Interviewer: How does a small helical binder grip a surface that mixes arginines and small polar groups with a few hydrophobic patches? The target is a bacterial HTH LytTR-type domain-containing protein: MKVGINIDRSVEEVEVLITAQEQSRTVNALYEHIVEFDKKSLETLTAYRDDIAKIVNVTDVFRIYMGNQKVYIQTHQGEYAIRYRLYELEAALDKKQFLRISNSEIINVKKIRDIDLSLIGRICIRFEDNTQTYVSRRYIPKIKKSLGI

The starting minibinder is: QFLDYNIDDPQDLYNAALQLAGQFRRERGPERLSAVDALEDAVDEVEDQAEAGGPPARRAFREFRALYERLVQ

This is the structural model for those sequences.
Amino acid sequence: MKVGINIDRSVEEVEVLITAQEQSRTVNALYEHIVEFDKKSLETLTAYRDDIAKIVNVTDVFRIYMGNQKVYIQTHQGEYAIRYRLYELEAALDKKQFLRISNSEIINVKKIRDIDLSLIGRICIRFEDNTQTYVSRRYIPKIKKSLGI
Amino acid sequence: QFLDYNIDDPQDLYNAALQLAGQFRRERGPERLSAVDALEDAVDEVEDQAEAGGPPARRAFREFRALYERLVQ
């Protein structure tokens, strides 16, 4: 496979052209990887408190969790409700920053202060705001791999 | 709880179990890690039965609810 870069200042965005003799499985796989790379992760959430809607940057979110018949986010400004399901957010958020740690919680790894492994068979995640949570048992292997622990 | 437990759709049964277990985990989790594990196992069973085509999901949800009610006492 030959790969090259052509700089053309007249283009408005990056263009990718796959040139091949036929549309093989390899060409299709490459096409799908490029499309996946170009997908944009969700960058903001509409969050609700006291009947007021606020646009929250996902980078400000510590935790996303289910409870009290709603989905909530935790931020420095406190807790807000959101109108997303966890599985939708797991698919839409950047997987390098957001990890599902239970059936009911997603965390932002950029907001972890430290990880306490002292309790055998548990992983305690401590956040910058001194709150904490625990990784659910069935998620521990995935989280260990994702965090290198 | 406000939830209508006469839900017929297996996916809605799973979502109801998720919400109740998530609430328990948030309110009681740090003090009751083994209880959270048991509830999450029961949620997984509701999910498995819902994916398998429905009728057993109602039985799995009743078992989940019985466990949940014991743990919140």

Designer: It has to replace the water it displaces with well-placed partners. Every structure and outcome here is computed, not measured. Each mutant is built on the incumbent, the best design so far, and its swaps carry forward only if it takes over.

Interviewer: Does Q19R with L33I retain, exceed or fall short of the starting design's binding?

Designer: It is predicted to fall far short. Binder Q19 rests against target M66 and Q69, and binder L33 against target R122 and Y134. The mutant has no reliable placement, so I can't separate added charge from altered branching.

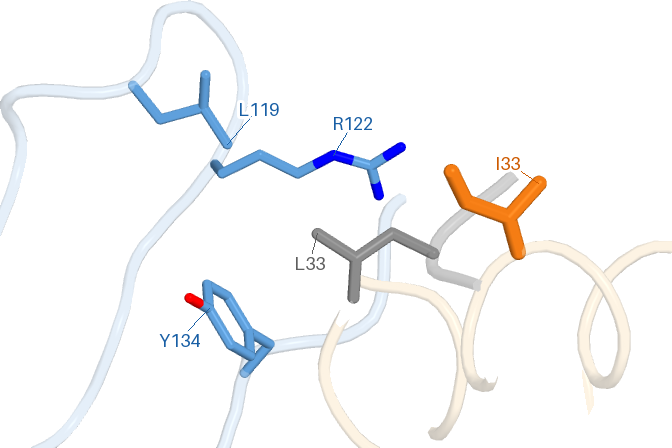
L33I overlaid on the incumbent's pose near target L119, R122 and Y134, with the old side chain gray, the new orange and target residues blue. Each close-up shows one of several predicted models, with close polar atoms joined by dashes; some don't hold up in repeat predictions, and the text doesn't count them.

Interviewer: Is N15D with Q23N expected to increase affinity?

Designer: No, a large decrease is expected. In the binder's first helix, N15 grazes target R85, while Q23 hydrogen-bonds to the target's N68 backbone. A shorter amide might not reach, but the mutant's position is uncertain.

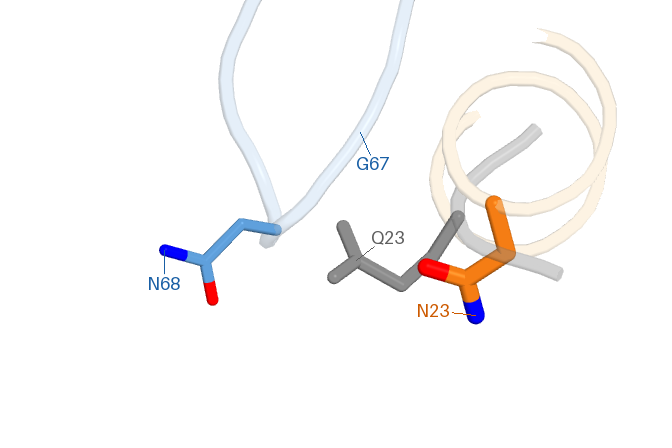
Q23N overlaid on the incumbent's pose beside target G67 and N68.

Interviewer: Tell me if G22F with R25Q compromises binding.

Designer: Yes, severely, in the prediction. Binder R25 forms a salt bridge with target E105 and hydrogen bonds with T133 and the Y134 backbone. Glutamine lacks that charge, and phenylalanine may crowd target M66, G67 and S104. Either could explain the unsettled docking.

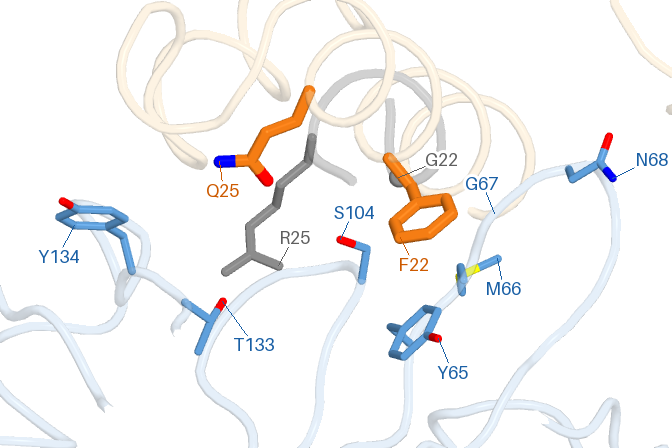
R25Q and G22F overlaid on the incumbent's pose near target M66, G67, S104, T133 and Y134.

Interviewer: Judge D4N, R25K and S34D together: does binding drop?

Designer: Yes, predicted binding drops sharply, leaving no dependable pose. Binder D4 has no steady partner and S34 only brushes target R122. I suspect R25K, since lysine keeps the charge without arginine's spread of hydrogen-bond donors.

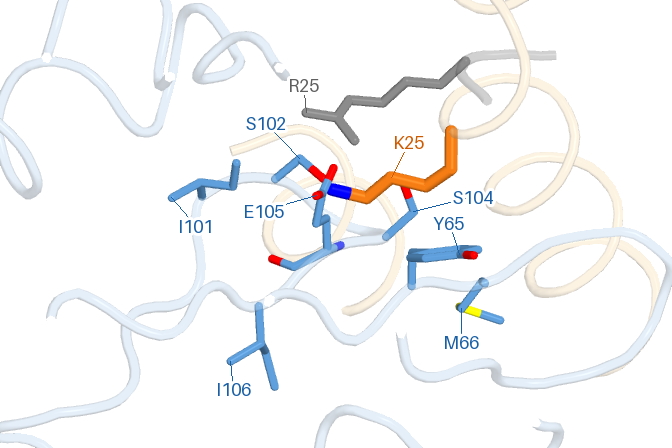
R25K overlaid on the incumbent's pose near target S102, S104 and E105.

Interviewer: How does D4N with R26Q compare with the incumbent?

Designer: It exceeds it in predicted binding and takes over. Binder Q26 still lies against target Y65, trading a salt bridge with E79 for hydrogen bonds to R63 and E105. A neutral amide may suit those opposite charges. Binder N4 makes no steady contact, though F2's backbone now bonds to target Q69.

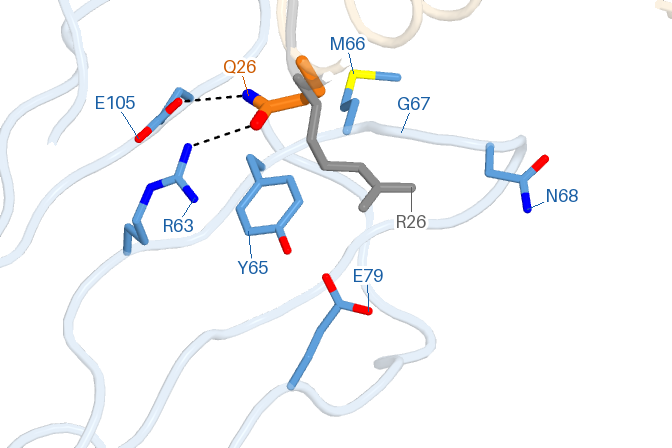
R26Q among target R63, Y65, E79 and E105.

Interviewer: Should Q19N with E40D raise affinity?

Designer: No, a large decrease is expected. Binder Q19 skims target M66 and Q69, and binder E40, in the second helix, hydrogen-bonds to target S136. Both side chains shorten, and no trustworthy pose shows which matters.

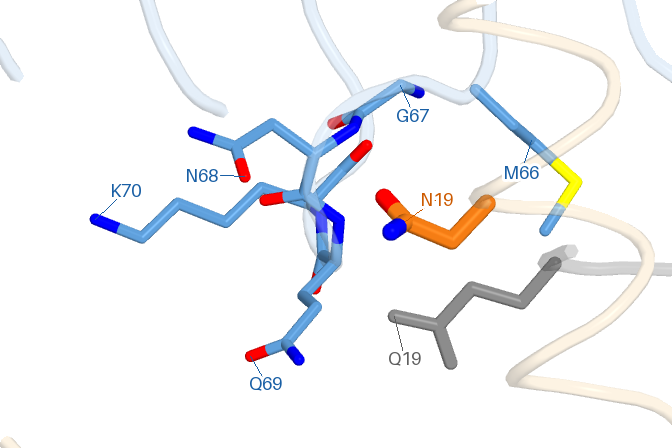
Q19N overlaid on the incumbent's pose near target M66 and Q69.

Interviewer: Does E40D with D44T compromise binding?

Designer: Yes, modelled binding suffers badly. Binder D44 hydrogen-bonds to target N103 and pairs with R138, while binder E40 holds target S136. Disturbing both together may loosen this helix, though the new contacts are unresolved.

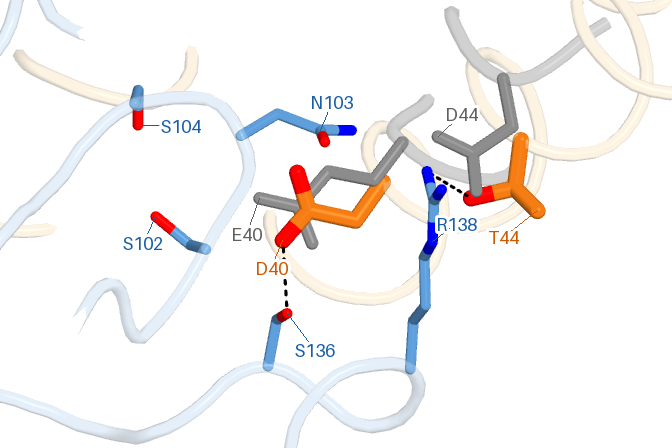
E40D and D44T near target N103, S136 and R138.

Interviewer: And with N15D plus E40D, does binding drop?

Designer: Yes, steeply, by prediction. Binder D40 might miss target S136, yet an acid near target R85 looks reasonable. Without a credible pose, the contacts don't explain this.

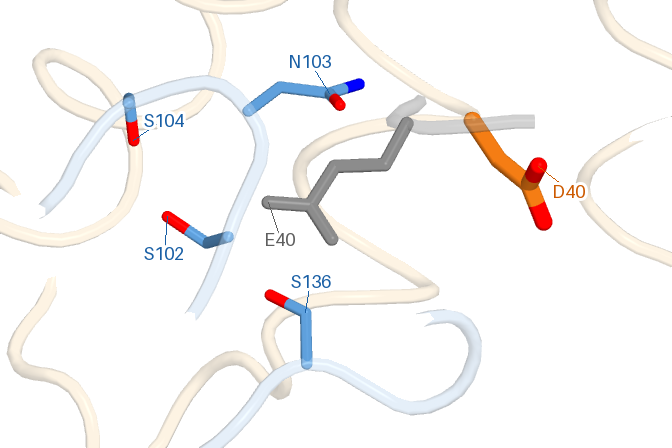
E40D overlaid on the incumbent's pose near target S102, N103 and S136.

Interviewer: Where does F2M with D44E stand against the incumbent?

Designer: Far short in computed binding. Binder M2 keeps the backbone bond to target Q69. Binder E44 keeps the salt bridge to target R138 but loses the hydrogen bond to N103. Its extra length may fit poorly, though F2M could contribute.

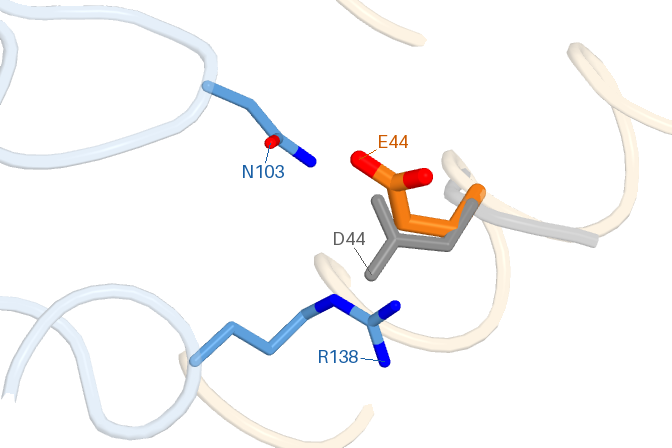
D44E beside target N103 and R138.

Interviewer: Are Q19W, Q23Y and R25H together expected to increase affinity?

Designer: No, a large decrease is expected, with no clear docking. Bulky rings replace amides facing the target's M66 to Q69 stretch, and histidine probably cannot span arginine's links to target E105, T133 and Y134.

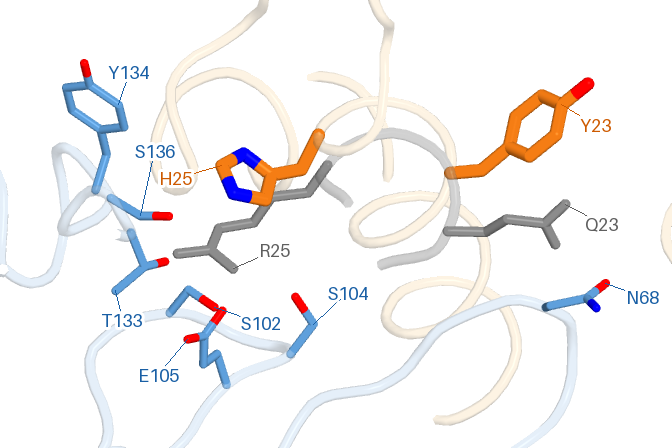
R25H and Q23Y overlaid on the incumbent's pose near target N68, E105, T133 and Y134.

Interviewer: Tell me if combining N15D, Q19N and S34D compromises binding.

Designer: It doesn't; it strengthens predicted binding, giving a new incumbent. Glancing contacts become specific: binder D15 and D34 form salt bridges with target R85 and R122 respectively, and binder N19 bonds to the target's Q69 backbone. That apparently outweighs binder F2 and Q23 releasing target Q69 and N68. Each swap also appears in an earlier losing mutant, so context matters.

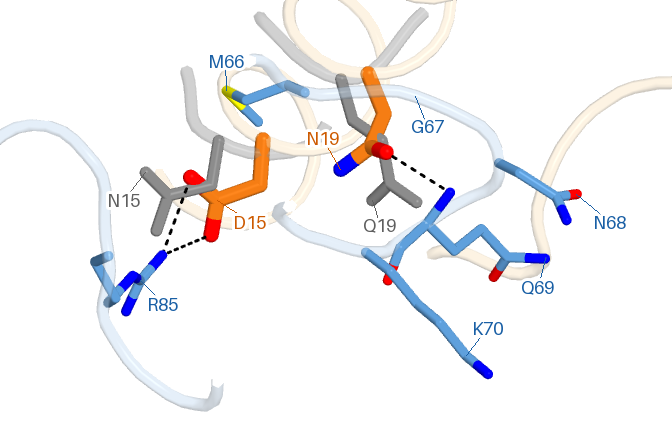
Q19N and N15D near target M66, Q69 and R85.

Interviewer: Judge D34P with D37G: does binding drop?

Designer: Yes, modelled binding plunges and the placement becomes uncertain. Both binder aspartates pair with target R122, and D37 also with target R137. The swaps remove those charges, and proline and glycine may also destabilize the helix.

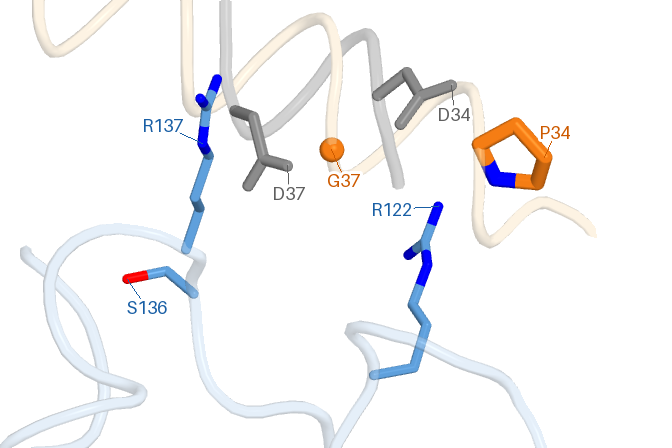
D37G and D34P near target R122, S136 and R137.

Interviewer: Does the L3Q, E40N, D41Q mutant retain the incumbent's binding?

Designer: It falls far short in the prediction, and the binder shifts. Its N40 still bonds to target S136, but Q3 loses leucine's contact with target Q69, and Q41 loses the salt bridge to target R137. Removing acids plausibly weakens attraction to this basic patch.

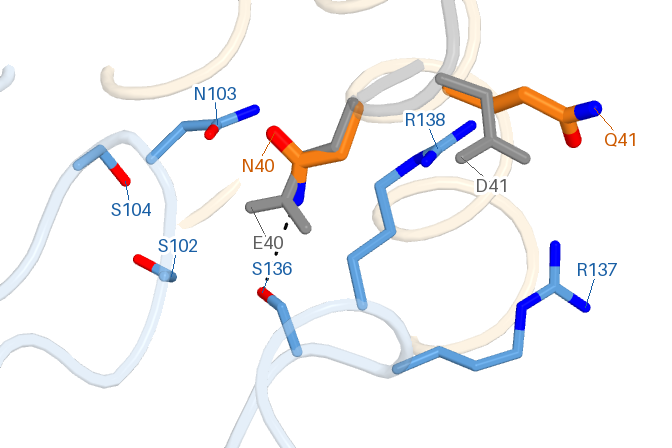
E40N and D41Q near target S136, R137 and R138.

Interviewer: Is L20G with D44T expected to increase affinity?

Designer: Yes, an increase is expected, and both swaps stay. Binder position 20 has no steady contact either way. Binder T44 leans on target R138 without the salt bridge or N103 bond, while binder L18 gains target S104 and binder E40 gains target S102. A closer overall fit may compensate, but neither swap is isolated.

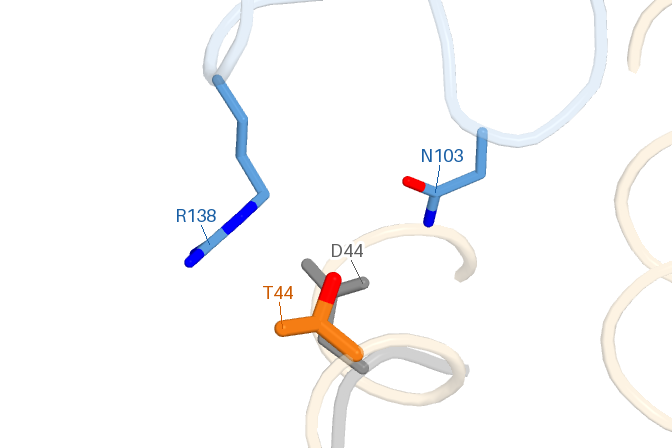
D44T beside target N103 and R138.

Interviewer: Does R25N with P30L compromise binding?

Designer: Yes, heavily, as modelled, with no convincing pose. Asparagine is probably too short for binder R25's network around target E105, and leucine may disturb binder P30's fit against target Y134.

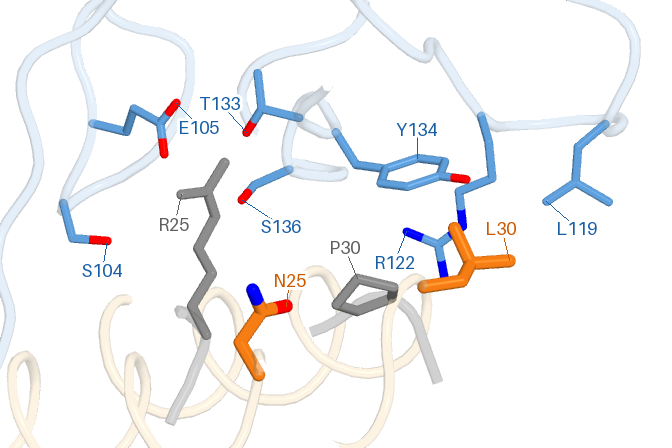
R25N and P30L overlaid on the incumbent's pose near target E105, T133 and Y134.

Interviewer: Judge I7L, E40D and A52K together: does binding drop?

Designer: No, predicted binding climbs, and this becomes the incumbent. Binder L7 and K52 make no steady contact. Binder D40 gives up hydrogen bonds to target S102 and S136 and adds one to N103. The binder's N4, R25 and V43 gain contacts with target Q69, S136 and N103 respectively, although R25 loses some packing. The shorter acid may suit this background, or its companions may help indirectly.

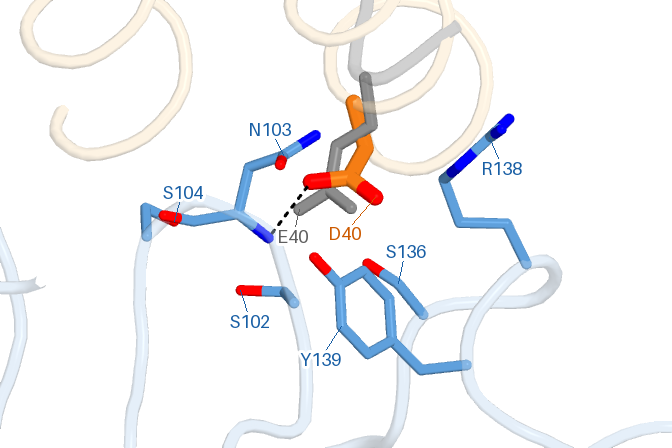
E40D among target S102, N103 and S136.

Interviewer: Which design is best overall?

Designer: That one, predicted to bind far better than the start. It carries D4N, I7L, N15D, Q19N, L20G, R26Q, S34D, E40D, D44T and A52K: QFLNYNLDDPQDLYDAALNGAGQFRQERGPERLDAVDALDDAVTEVEDQAEKGGPPARRAFREFRALYERLVQ

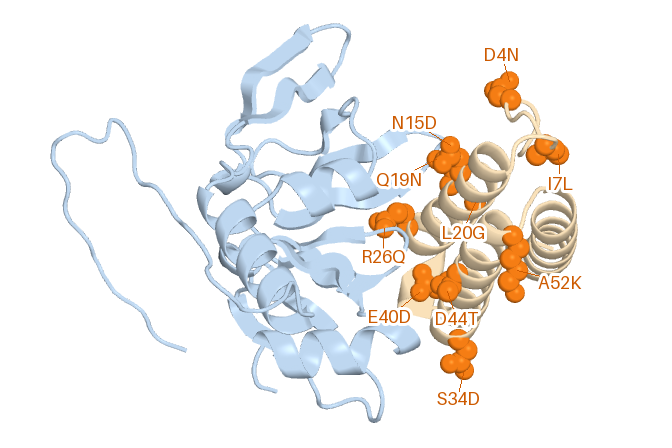
The final complex, with the target pale blue, the binder pale orange and changed side chains as orange spheres.

Interviewer: So what does this target want from a binder?

Designer: The predictions favor arginine at binder position 25, tying together target E105, T133, Y134 and S136. They favor aspartates at 15, 34, 37 and 41 facing target R85, R122, R137 and R138, and leucines at 18 and 33 against target M66 and Y134. Neutral amides at 19 and 26 supply hydrogen bonds, while compact D40 and T44 on the binder both bond to target N103 in the final model.

They disfavor mutants that replace binder R25, crowd the first helix with aromatic rings, or strip acids from positions 34 to 41. All of this comes from combined swaps, so weigh each side chain together with its neighbors.